# Mutating a nanobody against a bacterial thioesterase domain-containing protein

The target is a bacterial thioesterase domain-containing protein, or one domain of it: MESPASAPRRHRVEHVDTDASGVVHFSRYASLLETAALEELERRGSDLVKLEGQGLDLRVRELRIRYREAARFQDWLRLEARLEHVGPASLKLGVAVYREGPAPEPVLLASGSLDLAVVNRESGDPTCLPPNLSSALERSPSP

The starting nanobody, numbered sequentially like the target: DVQLQASGGGSVQAGGSLRLSCVASQNNFNRFFAGWYRQVPGSQRERVALIRGDKVTFAGSVEGRFTISRDNAKNSIYLQMNNLKPEDSAVYYCRALHFDDYWGQGTQVTVSS

Here is the predicted structure of the unmutated complex.
Amino acid sequence: MESPASAPRRHRVEHVDTDASGVVHFSRYASLLETAALEELERRGSDLVKLEGQGLDLRVRELRIRYREAARFQDWLRLEARLEHVGPASLKLGVAVYREGPAPEPVLLASGSLDLAVVNRESGDPTCLPPNLSSALERSPSP
Amino acid sequence: DVQLQASGGGSVQAGGSLRLSCVASQNNFNRFFAGWYRQVPGSQRERVALIRGDKVTFAGSVEGRFTISRDNAKNSIYLQMNNLKPEDSAVYYCRALHFDDYWGQGTQVTVSS
Repeated sequence: MESPASAPRRHRVEHVDTDASGVVHFSRYASLLETAALEELERRGSDLVKLEGQGLDLRVRELRIRYREAARFQDWLRLEARLEHVGPASLKLGVAVYREGPAPEPVLLASGSLDLAVVNRESGDPTCLPPNLSSALERSPSP
Repeated sequence: DVQLQASGGGSVQAGGSLRLSCVASQNNFNRFFAGWYRQVPGSQRERVALIRGDKVTFAGSVEGRFTISRDNAKNSIYLQMNNLKPEDSAVYYCRALHFDDYWGQGTQVTVSS
């Protein structure tokens, strides 16, 4: 278990994450980064359960990833997300993947952004965040 | 888009001191990982001092003589270099890793005996 609330999300690359050569398949980053982004929103008090309780849902509108260096079987990944913009009916998060250890310098493997549309859960139509959720997200920036 | 500007280099006699500064042009660059590296022509760039969160790491050759600090309000990191030796002569580069990998242009430090 990692240290206090500011600890990053960590993931060890398992065989299921990799292709036959032991390299992490590029599409695996999409799900890992989406999870990191949702966890960042949870940390800020805006998790999916709370949104669903208010009749809202989040839908991925766009994911952009710039891949810099491969990750391999058993690498330890550090996944980071930061809230960059809170729109009336959208959220934009910056995302990054680093390889940890053994050197003290982390290695940046990939970076990008995740754009989420806020929608009414039943209709699927775009809808505004309630003011209390929007305010909470803006007041709790990443350290 | 983010640029790092290193400054504070110069010439100094052995035993002297210099303070290097590195300023980021836009985003807070020091929240995750930042540091100082140096390079002598013909050699690979080597680690000097790193700061990651609250943890600092120094190359053995500079430990006890150099200190690293961060001023988040000014988007800056600093390297205080005391008791300089001729072998500290190099181009010093700052680096920040914060959702991208940023490097400064470098500042020359020359220590004469």

Every structure and outcome here comes from computation, not measurement.

1. What does H98K do in the binder's CDR3, where the histidine lies against target R82 and hydrogen-bonds to it? The variant scores far below the starting design, which remains the incumbent. No reliable bound arrangement is predicted, plausibly because lysine brings a positive charge up to an arginine.

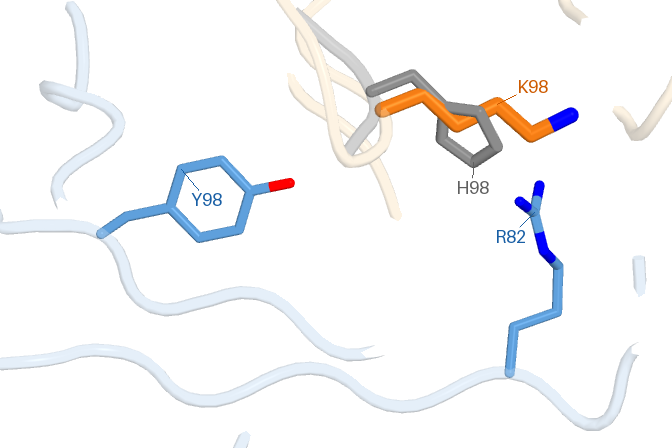
H98K with target R82 and Y98, showing the old side chain in gray, the new one in orange and target residues in blue. The close-ups each come from a single predicted structure, whose polar contacts are dashed; a bond that most other predictions lack is treated as absent in the text.

2. How does R95E+L97I fare, when binder R95 only grazes target E105 and binder L97 rests on target Y98, P106 and L108? This CDR3 pair is computed to be strongly unfavorable, and its placement is uncertain. The glutamate may repel E105, or isoleucine's earlier branching may spoil the fit, but the two effects cannot be separated.

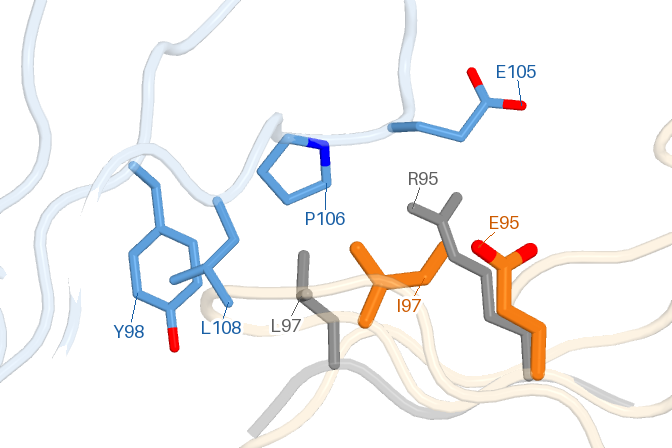
R95E+L97I laid onto the earlier design's pose, with target Y98, E105, P106 and L108.

3. What about L97A+F99E? It changes the same leucine along with binder F99, which covers target strand residues E80, A81, R82, G94, V95 and A96 and makes a backbone hydrogen bond to target Y98. The variant scores far below the incumbent, and no dependable complex emerges. Either mutation could be responsible: alanine gives up nonpolar surface, while glutamate replaces a ring with a charge near target E80.

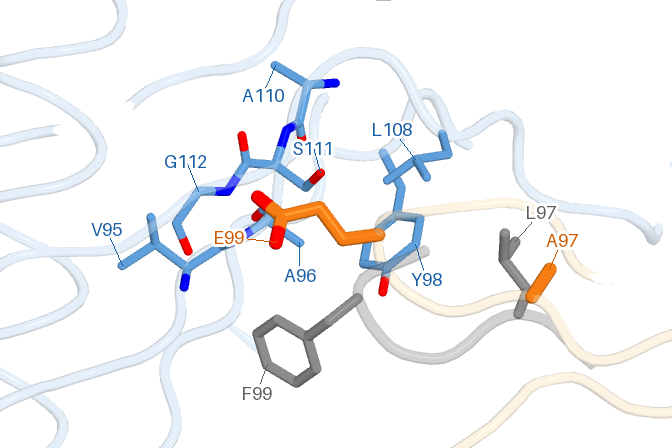
L97A+F99E laid onto the earlier design's pose, with target V95, A96, Y98, L108 and S111.

4. How does an uncharged side chain, through H98L, compare with the histidine bonded to target R82? It scores below the incumbent, though by less than lysine does. The binder cannot be placed with confidence. Leucine adds no repulsion, but its side chain cannot hydrogen-bond, which may explain the intermediate result.

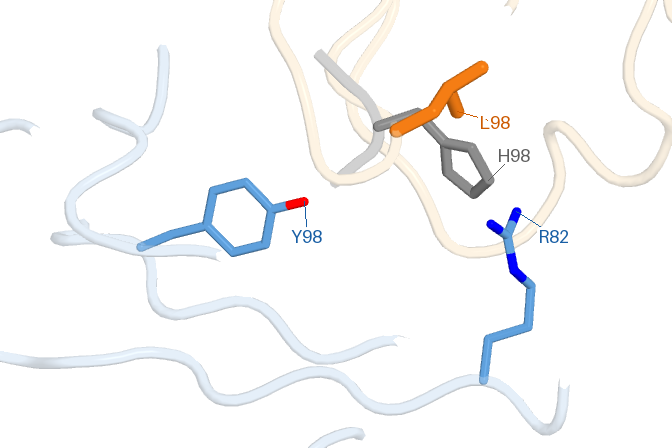
H98L with target R82 and Y98.

5. What follows from R31F, at a CDR1 arginine with no consistent target contact? The variant scores about level with the incumbent and is not kept. Phenylalanine finds no lasting partner either, so the interface probably feels little of the exchange.

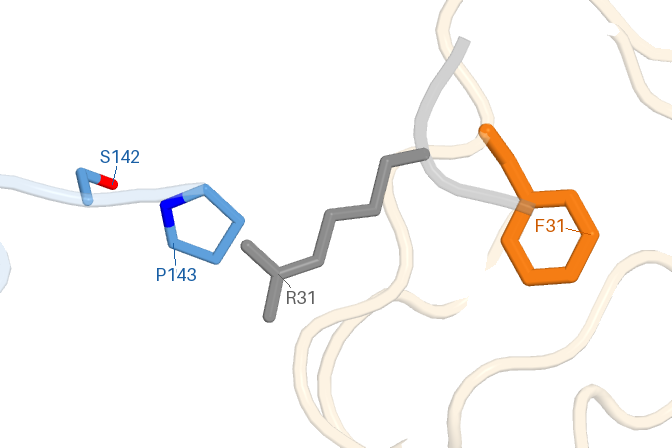
R31F with target S142 and P143.

6. Binder D100, in CDR3, forms a salt bridge with target R68, so what happens with D100S? The mutation is computed to be favorable, and this variant becomes the incumbent. Serine only brushes target L108, and both the salt bridge and binder H98's hydrogen bond to target R82 disappear. These contacts do not explain the gain, although a small neutral residue may shed water more cheaply than aspartate.

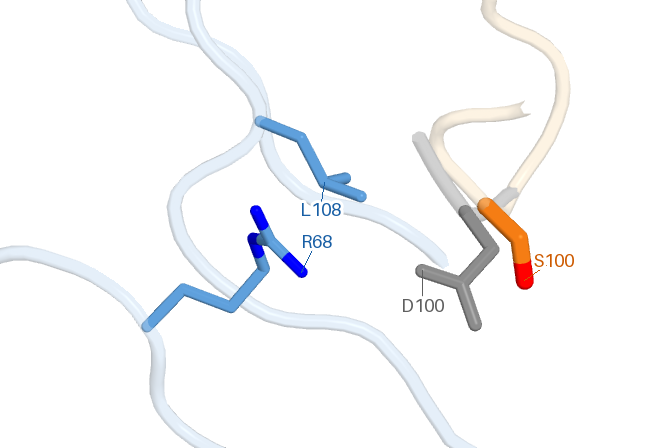
D100S with target R68 and L108.

7. Now that binder H98 only skims target R82 and Y98, how does H98K behave? It scores far below the new incumbent, with no trustworthy pose. Even a lightly engaged position can apparently be selective about charge when an arginine lies nearby.

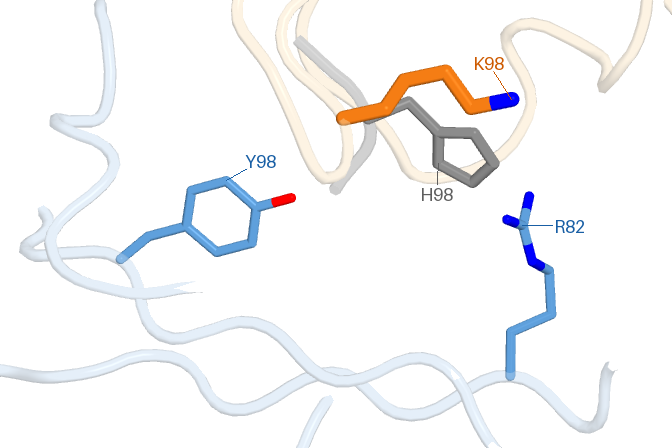
H98K beside target R82 and Y98.

8. And F29I+H98K, which pairs that lysine with a change at a CDR1 phenylalanine lacking any regular target contact? The combination is computed to be strongly unfavorable, and the complex is again uncertain. H98K alone does comparable damage, so this says little about F29I.

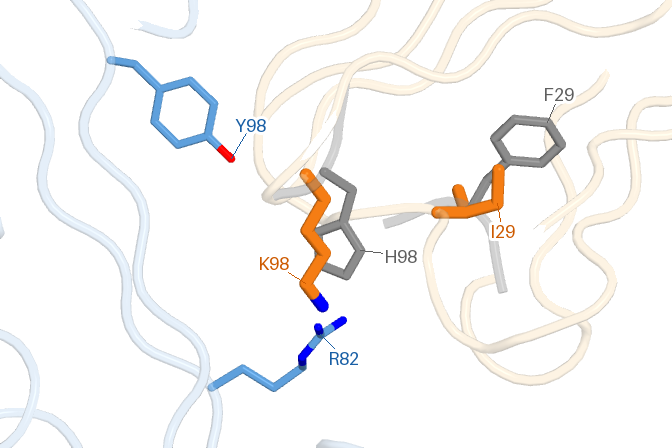
F29I+H98K with target R82 and Y98.

9. Where does V56L land, given that this CDR2 valine has no stable contact with the target? It scores about the same as the incumbent, which stays. Leucine makes no steady contact either, so its extra carbon presumably has nothing on the target to fill.

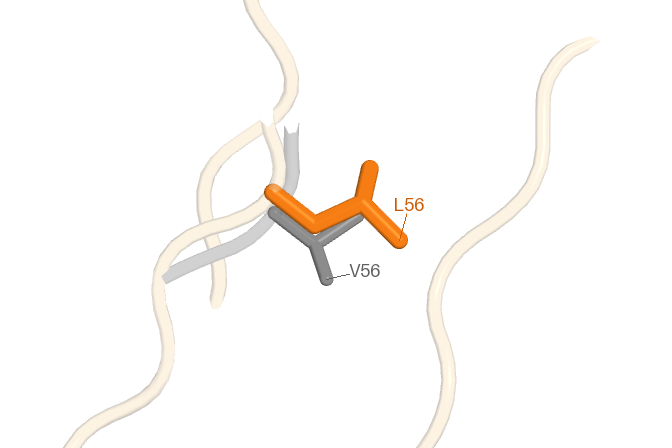
V56L, with no target residue near enough to draw.

10. What does S100N do where the binder's serine lightly meets target L108? This variant scores below the incumbent. Yet asparagine hydrogen-bonds to target R68, and binder H98 regains its bond to target R82. Both residues that engage R68, aspartate and asparagine, trail serine, suggesting that the interaction does not repay the cost of accommodating a larger polar group.

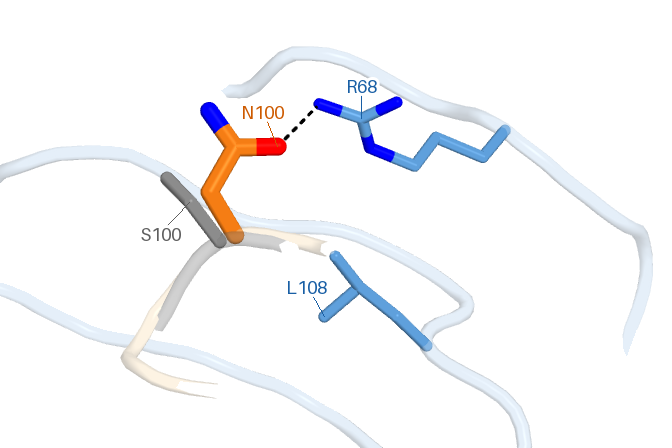
S100N with target R68 and L108.

11. What comes of F32I+F99Y, when binder F32 in CDR1 leans on target R78 and Y98, and binder F99 covers the strands around target A81 and V95? The pair is computed to be unfavorable. Tyrosine keeps the phenylalanine's contacts and adds a hydrogen bond to the backbone of A81, while isoleucine loses steady contact with the target. Lost aromatic packing at binder position 32 is a likely cause, but a cost from tyrosine cannot be excluded.

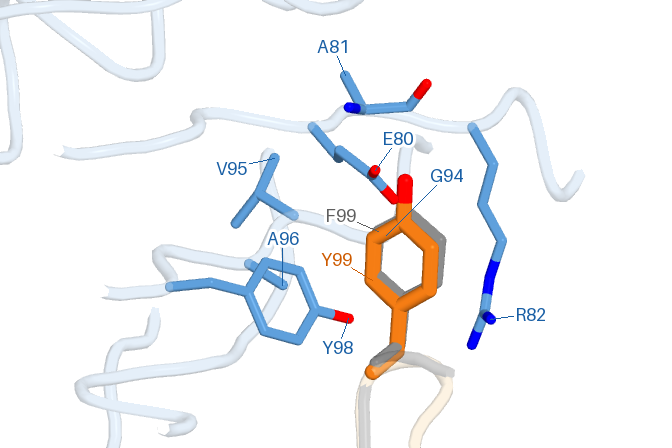
F99Y with target E80, A81, R82, G94, V95, A96 and Y98.

12. How does T57Y+H98D compare, where binder T57 in CDR2 just reaches target P104 and binder H98 grazes target R82 and Y98? It scores roughly even with the incumbent and is not adopted. Tyrosine settles against P104, while aspartate forms a salt bridge with R82 and a backbone hydrogen bond to Y98. Meanwhile, binder F99's backbone bond moves from target Y98 to S111, and binder R31 comes near the like-charged R82. Gains and costs may cancel.

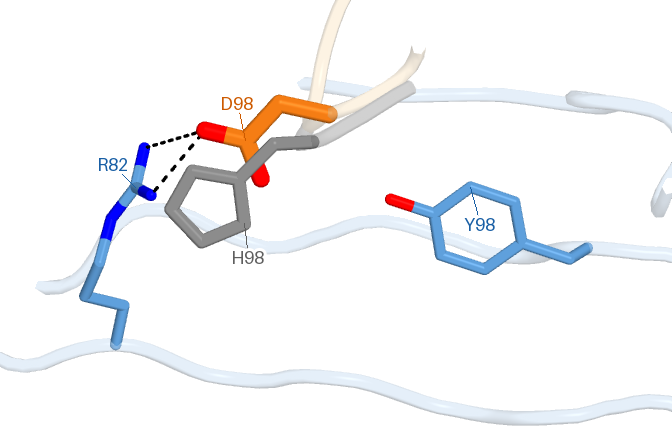
H98D with target R82 and Y98.

13. What of F29I+T57Y, which changes the binder phenylalanine that has no regular contact and the threonine at the edge of target P104? The variant scores above the incumbent and replaces it. Isoleucine stays out of steady contact, while tyrosine lies against P104. Binder R52 gains a hydrogen bond to the P104 backbone, and binder H98 bonds to target R82 again. Aromatic rings pair well with proline, which offers a plausible reason, but neither mutation is tested alone.

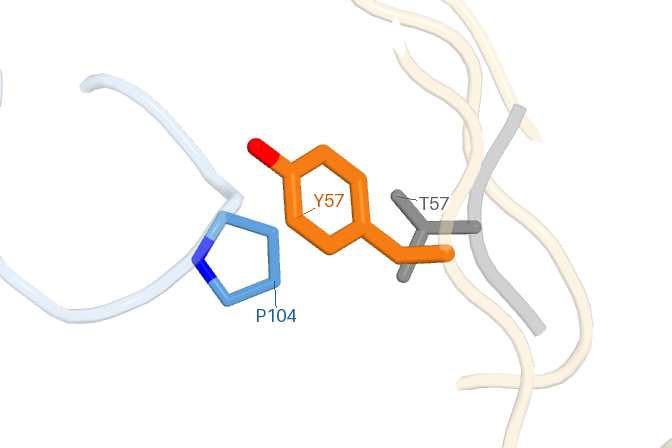
T57Y with target P104.

14. With binder H98 hydrogen-bonded to target R82 in this incumbent, what does H98K give? The mutation is computed to be strongly unfavorable. Lysine loses that bond and makes only glancing contact with target Y98, consistent with two positive side chains avoiding each other.

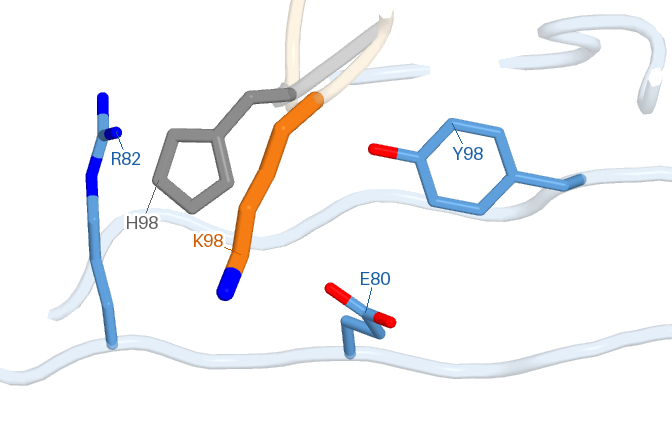
H98K with target E80, R82 and Y98.

15. How does N28G+S100A turn out, when binder N28 in CDR1 has no persistent target contact and binder S100 brushes target L108? The pair scores above the incumbent, and both mutations are kept. Glycine finds no steady partner and alanine meets L108 just as lightly, so the contacts leave the gain unexplained. Glycine might ease the loop's shape, or alanine might suit a nonpolar neighbor.

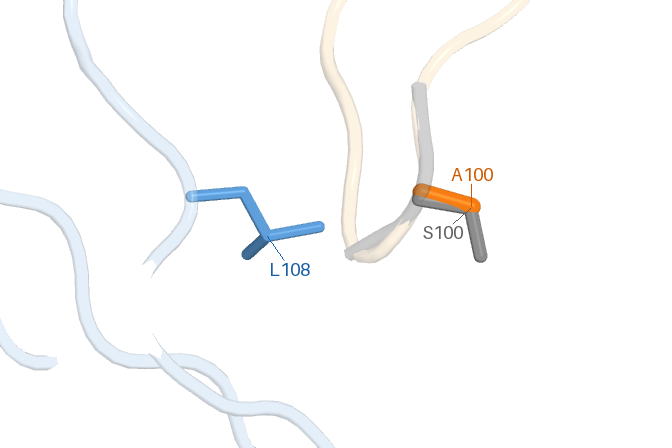
S100A with target L108.

The best design overall is this last variant, which carries N28G+F29I+T57Y+D100A relative to the start. It scores far above the starting design, and its interface is predicted with moderate confidence.

Its sequence is: DVQLQASGGGSVQAGGSLRLSCVASQNGINRFFAGWYRQVPGSQRERVALIRGDKVYFAGSVEGRFTISRDNAKNSIYLQMNNLKPEDSAVYYCRALHFADYWGQGTQVTVSS

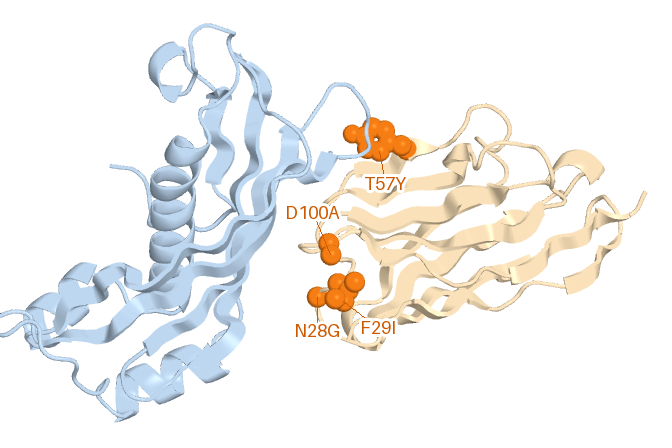
The final complex, with the target in pale blue, the binder in pale orange and side chains that differ from the start as orange spheres.

What, then, does this target want from a binder? The predictions favor aromatic and nonpolar side chains over its strands and the adjoining loop. Binder F99 covers the patch around target A81 and V95, binder L97 and F32 rest on target Y98 and P106, and F32 also reaches target R78. Every variant that alters these binder residues scores lower, though each carries two mutations.

Along the target loop from P104 to P106, the modelled binder packs with F33, L50, R47, R52 and Y57, the last favored in combination with F29I. Binder framework residues Y37 and R47 meet target E105 with a hydrogen bond and a salt bridge, and binder R52 bonds to the P104 backbone. Of these loop-facing positions only 57 is varied, so the case for the others rests on the predicted structure.

At binder position 98, the predictions favor histidine facing target R82 over leucine and especially lysine, while aspartate is tolerated alongside T57Y. At binder position 100 they favor a small neutral residue: serine, or alanine together with N28G. They argue against adding a polar group there just to reach target R68, since an extra hydrogen bond or salt bridge does not by itself improve predicted binding.